The binder covers a patch of β-strands on bacterial SsrA-binding protein, together with the protein's N-terminal tail and a nearby helix. It is a nanobody, numbered sequentially along its chain rather than by an antibody scheme. All structures and outcomes here are computed, and none has been measured.

Target: MSSLAENKKAHFDYEILEIFEAGLVLEGHEVKSIKSGKSSIQGAYAIIRGNEAYVLGMHVPPYQTANTPHNYDPDRTRKLLLTKKEISYLTGKTAEKGLTLVPLQVYTKHGLCKLSLGLGKGKKTTDKRQTIKARESKRSVDRTLKGNIPE

Starting binder: EVQLVESGGGLVQAGDSLRLSCTASGRTLAYASMAWFRQAPGKEREFVSVINRSDGSADYADSVRGRFSISADSAKNTVYLQMNSLKPEDTAVYYCAVSRLNLDAATVQRSNFEHWGQGTQVTVSS

Replacements are always in the binder, and each mutant is built from, and compared with, the best design so far.

What is Arg100→Thr/Asp104→Phe likely to do to binding? In CDR3, Arg100 lies against target His11, Ile16 and Ile19, while Asp104 hydrogen-bonds to the backbone of target Met1. It likely diminishes binding greatly, and no reliable pose emerges. Threonine may be too short, and phenylalanine's side chain cannot make that bond.

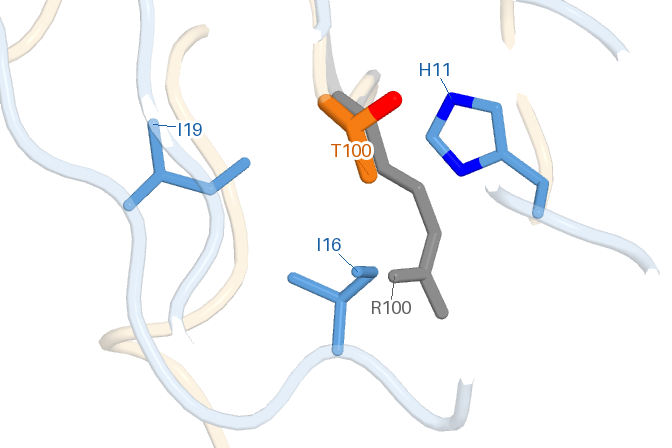
Arg100→Thr laid onto the earlier pose near target His11, Ile16 and Ile19, with old side chains gray, new ones orange and target residues blue. These views use one predicted model apiece and draw its polar contacts as dashes; the text goes by what most predictions agree on, which may be fewer bonds.

Is Asp55→Lys/Asn102→Leu/Leu103→Ala/Thr107→Ser a stronger binder? Asp55, in CDR2, forms a salt bridge with target Lys109, and Asn102 hydrogen-bonds to target Gln105 and Tyr107. Leu103 and Thr107 only graze the target's tail. No, it is predicted to be far weaker, with an uncertain placement. Setting lysine opposite lysine is one plausible cause.

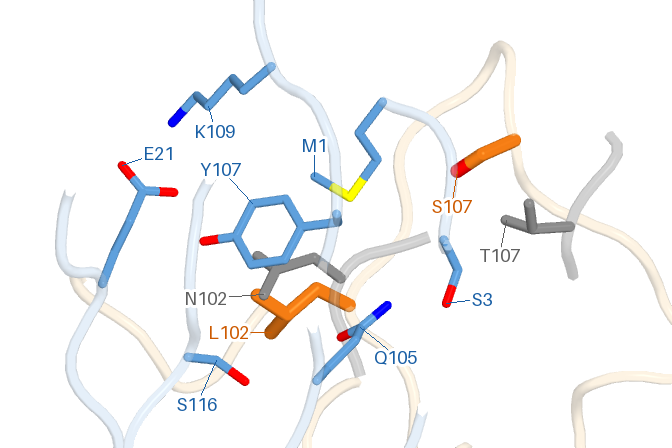
Asn102→Leu and Thr107→Ser near target Met1, Ser3, Gln105 and Tyr107.

Weaker or stronger: the binder with Arg27→Leu/Leu103→Val? Arg27, in CDR1, pairs with target Glu15 and rests on target Leu17, while Leu103 brushes target Met1. Much weaker, by prediction, and without a dependable pose. Leucine offers no polar group at 27, which may matter.

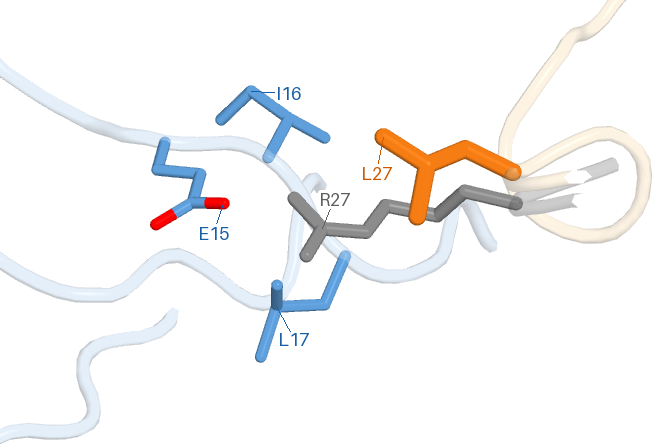
Arg27→Leu laid onto the earlier pose beside target Glu15, Ile16 and Leu17.

Suppose Leu103→Pro/Thr107→Val is swapped in, where the old residues only skim target Met1 and Ser3. Is that an upgrade? No, it is a steep predicted downgrade, with no trustworthy pose. Such faint contacts do not explain this, though proline could distort CDR3.

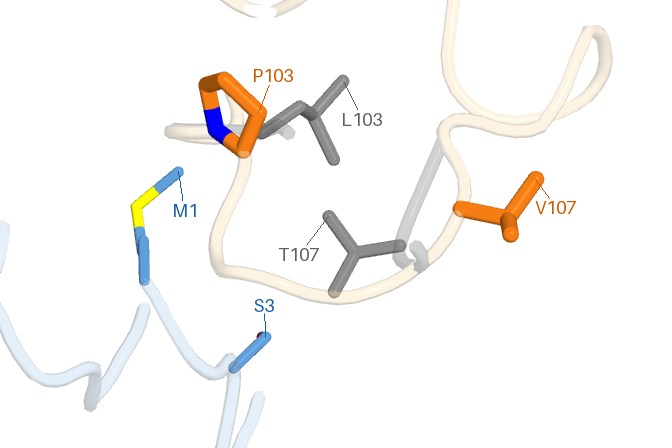
Thr107→Val and Leu103→Pro laid onto the earlier pose near target Met1 and Ser3.

True or false: Leu29→His/Ala32→Asp/Arg53→Tyr/Ser57→Asn would boost affinity. Leu29 touches target Glu18, Leu29 and Arg53 hydrogen-bond to the backbone of target Ile19, and Ala32 sits against that same isoleucine. Ser57 grazes target Lys109. False; predicted affinity plunges and the docking becomes uncertain. Aspartate may be a poor neighbor for the nonpolar isoleucine.

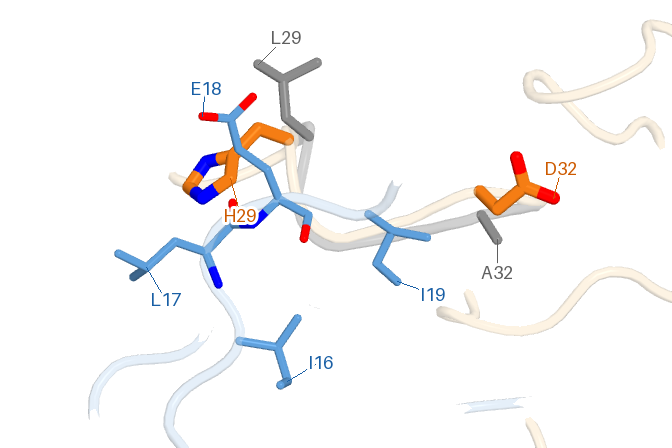
Leu29→His and Ala32→Asp laid onto the earlier pose along target Leu17, Glu18 and Ile19.

How is Leu29→Ser/Ser54→Ile/Asn102→Tyr/Asp104→Thr likely to affect binding? Leu29 lies along target Glu18 and Ile19. The others hydrogen-bond to the target: Ser54 to Glu21 and Lys109, Asn102 to Gln105 and Tyr107, and Asp104 to Met1. It likely weakens binding sharply, leaving no convincing pose. Disturbing all three CDRs together may cost too many contacts.

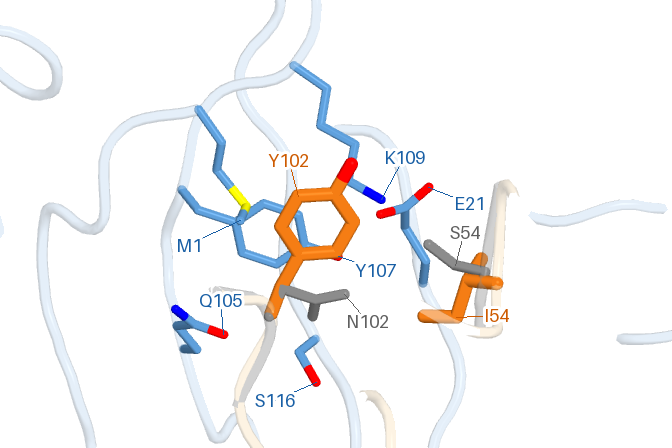
Asn102→Tyr and Ser54→Ile laid onto the earlier pose near target Glu21, Gln105, Tyr107 and Lys109.

Is Arg100→Gln/Asn102→Phe a stronger binder? Arg100 covers target His11, Ile16 and Ile19, and Asn102 touches target Met1 besides bonding to target Gln105 and Tyr107. Yes, it is predicted to be stronger, and becomes the best design so far. Gln100 hydrogen-bonds to target His11. Phe102 keeps a backbone bond to target Gln105 and spreads over target Met1, Ile19, Glu21, Tyr107 and Ser116. Burying a ring there may outweigh asparagine's lost hydrogen bonds, although either replacement could drive the gain.

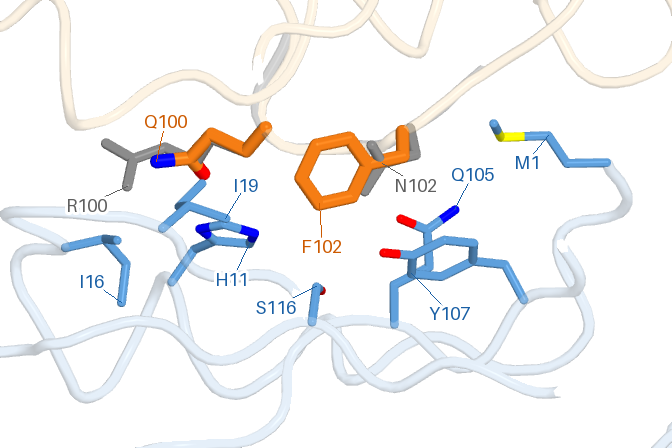
Asn102→Phe and Arg100→Gln among target His11, Ile19, Gln105, Tyr107 and Ser116.

Weaker or stronger: Asp55→Ser/Gln100→Pro/Phe102→Pro/Thr107→Ser? Asp55 pairs with target Lys109, Gln100 bonds to target His11, Phe102 covers the strands, and Thr107 touches target Ser2. Far weaker in the prediction, with no credible pose. Proline lacks a backbone NH, so two of them could upset both the shape and the hydrogen bonding of CDR3.

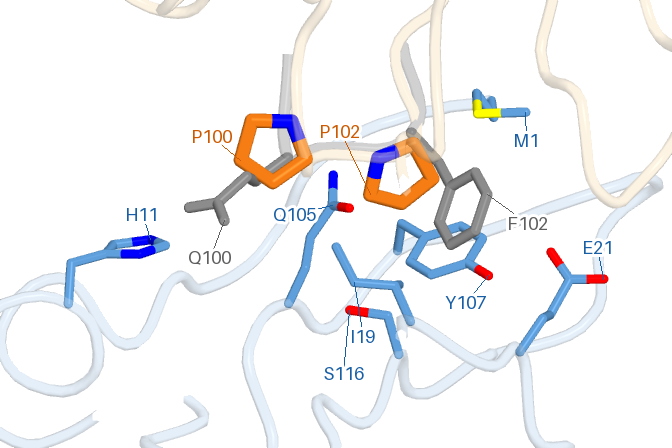
Phe102→Pro and Gln100→Pro laid onto the earlier pose near target His11, Ile19, Gln105 and Tyr107.

Would Phe102→Asn/Asp104→Ser be an upgrade? Phe102 lies across target Ile19 and Tyr107, and Asp104 holds the backbone of target Met1. No, it is a large predicted downgrade, and the placement is unreliable. The starting design docks with Asn102, so losing the ring may be only part of the cause.

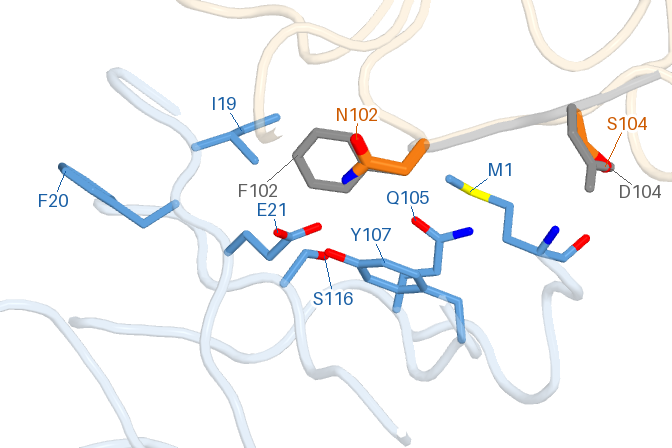
Phe102→Asn and Asp104→Ser laid onto the earlier pose near target Met1, Ile19 and Tyr107.

True or false: Arg27→Asn/Asn112→Lys would raise affinity. Arg27 has its salt bridge to target Glu15, while Asn112, in CDR3, makes no lasting contact. True; predicted affinity rises, and both replacements are carried forward. Asn27 hydrogen-bonds to the backbone of target Leu17, and Lys112 forms a salt bridge with target Glu6. The original bridge is thus dispensable here, perhaps because these two polar links more than repay it.

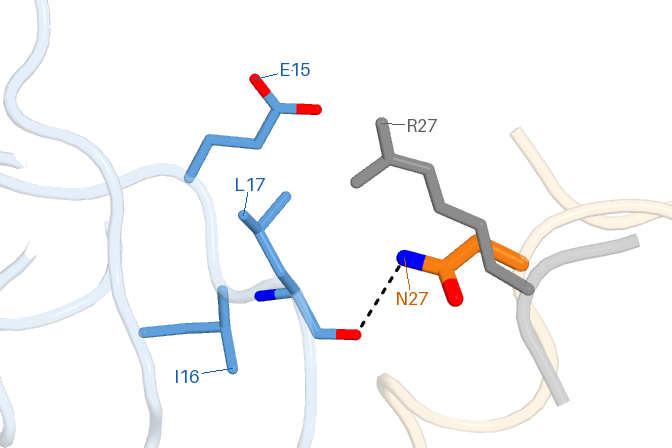
Arg27→Asn beside target Glu15, Ile16 and Leu17.

What is Thr28→Ile/Met34→Thr/Arg53→Phe/Ser54→Tyr likely to do? Of these, only Ser54 now has steady contacts, touching target Glu21 and bonding to target Lys109. It likely enhances binding, and this becomes the best design so far. Tyr54 rests against target Phe20, Glu21 and Glu86, and hydrogen-bonds to Glu86 and the Glu21 backbone. The other three make no steady contact, and the hold of binder Leu29 loosens. Tyrosine's long reach is the likeliest explanation, though it is not tested alone.

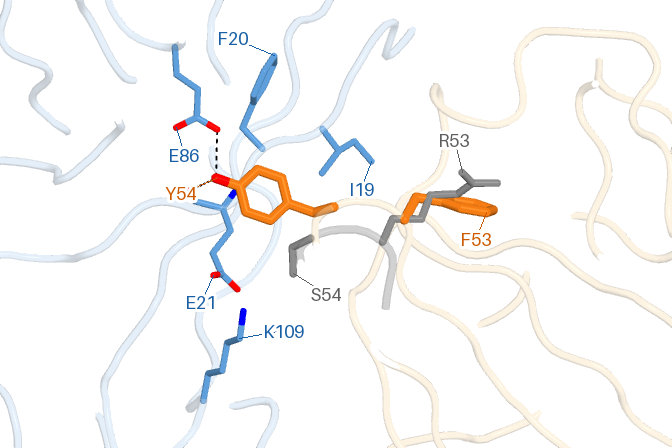
Ser54→Tyr and Arg53→Phe near target Phe20, Glu21, Glu86 and Lys109.

Is Leu29→Val/Tyr31→Phe/Asp104→Ile/Thr107→Leu a stronger binder? Leu29 and Tyr31 only brush the target around Ile19, Asp104 bonds to target Met1, and Thr107 touches target Met1 and Ser2. No, it is modelled as much weaker, with no settled pose. Nonpolar side chains may suit the tail's exposed backbone poorly.

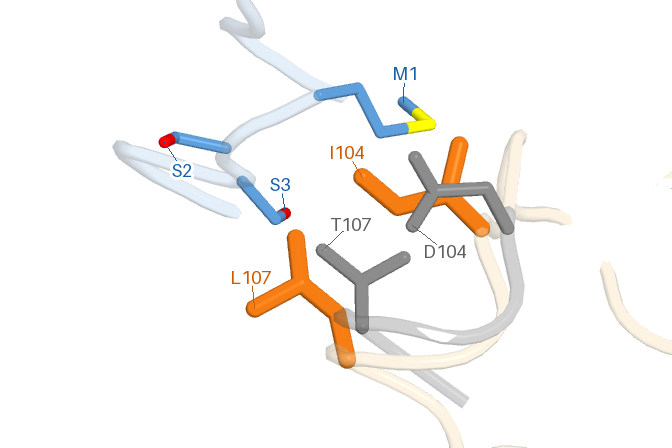
Thr107→Leu and Asp104→Ile laid onto the earlier pose beside target Met1, Ser2 and Ser3.

Weaker or stronger: Leu29→Met/Tyr54→Phe/Leu101→Ile/Phe102→Leu? Leu29 makes only glancing contact, and Tyr54 bonds to target Glu21 and Glu86. Leu101 lies against target Glu6 and Gln105, and Phe102 against target Ile19, Tyr107 and Ser116. Far weaker, as computed, and the docking is doubtful. Each swap looks conservative, but together they remove a hydroxyl and a ring from likely anchors.

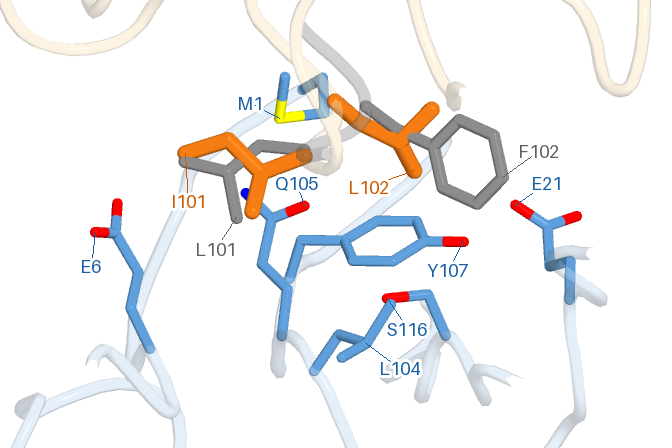
Phe102→Leu and Leu101→Ile near target Glu6, Gln105, Tyr107 and Ser116.

Suppose Tyr54→Leu/Asp55→Asn is swapped in, where Tyr54 meets target Phe20, Glu21 and Glu86 and Asp55 pairs with target Lys109. Is that an upgrade? No, it is a major predicted downgrade, lacking a reliable pose. CDR2 loses both a hydroxyl and a charge, which probably loosens its grip.

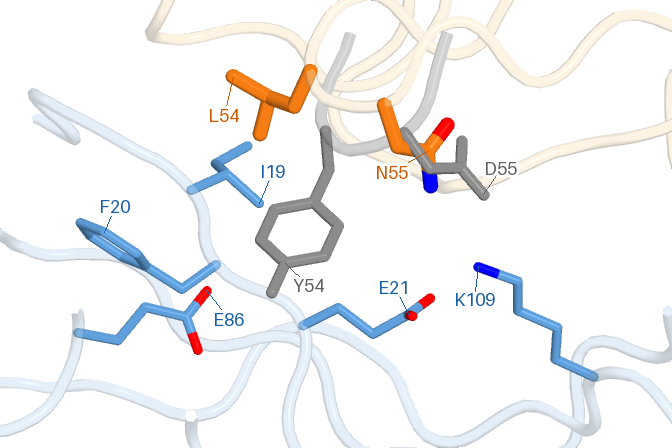
Tyr54→Leu and Asp55→Asn near target Phe20, Glu21, Glu86 and Lys109.

True or false: Tyr54→Phe/Lys112→Ile would boost affinity. Tyr54 hydrogen-bonds to target Glu21 and Glu86, and Lys112 pairs with target Glu6. False; predicted affinity drops steeply. Phe54 still nestles against target Ile19, Phe20, Glu21 and Ser116, but makes neither hydrogen bond. Ile112 has no steady contact, and binder Asp104 loses its bond to target Met1. Packing apparently cannot make up for these polar links, though the two replacements' shares cannot be separated.

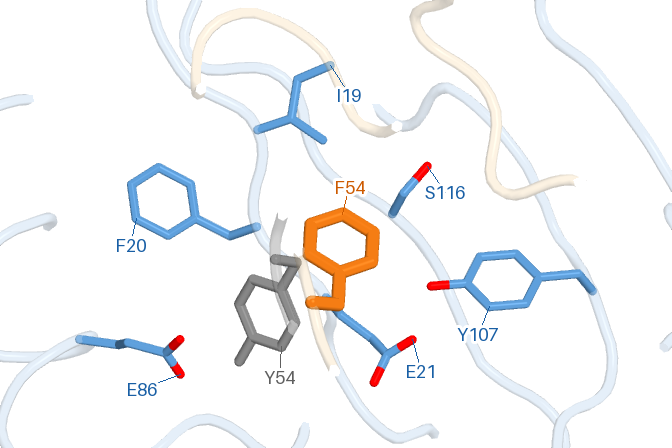
Tyr54→Phe near target Ile19, Phe20, Glu21, Glu86 and Ser116.

What is Tyr31→His/Asp55→Glu/Phe102→Leu/Asp104→Phe likely to do to binding? Tyr31 grazes target Ile19, Asp55 pairs with target Lys109, Phe102 covers target Ile19 and Tyr107, and Asp104 bonds to target Met1. It likely diminishes binding greatly, with no dependable pose. Glutamate keeps the charge at 55, so the lost ring and tail bond are more natural suspects.

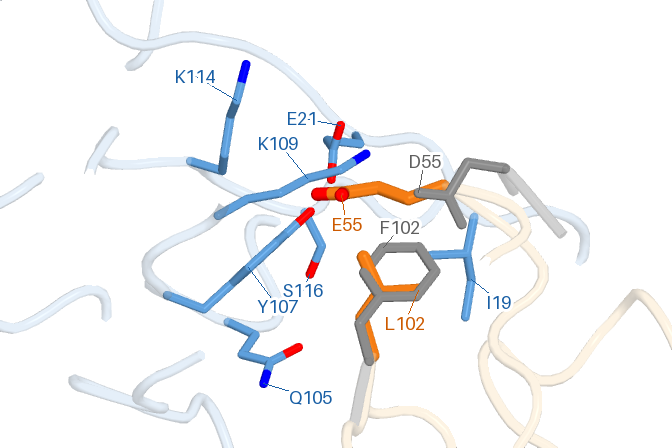
Phe102→Leu and Asp55→Glu laid onto the earlier pose near target Ile19, Tyr107 and Lys109.

The best design overall carries Arg27→Asn/Thr28→Ile/Met34→Thr/Arg53→Phe/Ser54→Tyr/Arg100→Gln/Asn102→Phe/Asn112→Lys. It is predicted to bind far better than the start, with a confidently modelled interface.

Final binder: EVQLVESGGGLVQAGDSLRLSCTASGNILAYASTAWFRQAPGKEREFVSVINFYDGSADYADSVRGRFSISADSAKNTVYLQMNSLKPEDTAVYYCAVSQLFLDAATVQRSKFEHWGQGTQVTVSS

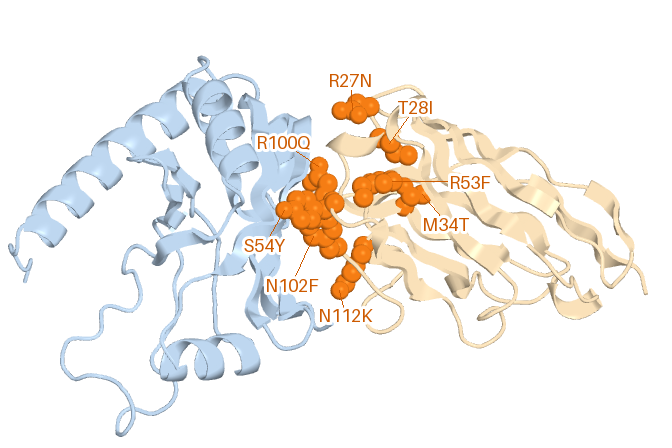
The final complex, with the target pale blue, the binder pale orange and side chains that differ from the start as orange spheres.

For this target, the predictions favor two aromatic anchors: phenylalanine at binder position 102, over target Ile19, Tyr107 and Ser116, and tyrosine at 54, lying on target Phe20 and hydrogen-bonding to target Glu21 and Glu86. Around them they favor complementary charges, with Asp55 facing target Lys109 and Lys112 facing target Glu6, and short polar side chains for exposed backbone, with Asn27 at target Leu17 and Asp104 at target Met1. Binder Ala30, Ala32, Gln100, Leu101 and Thr107 complete the packing, with Gln100 now against target Ile16.

The predictions disfavor prolines in CDR3, removing the hydroxyl of Tyr54 or the ring of Phe102, and replacing Asp55 or Asp104. Every mutant combines several replacements, so these preferences for single positions remain inferences.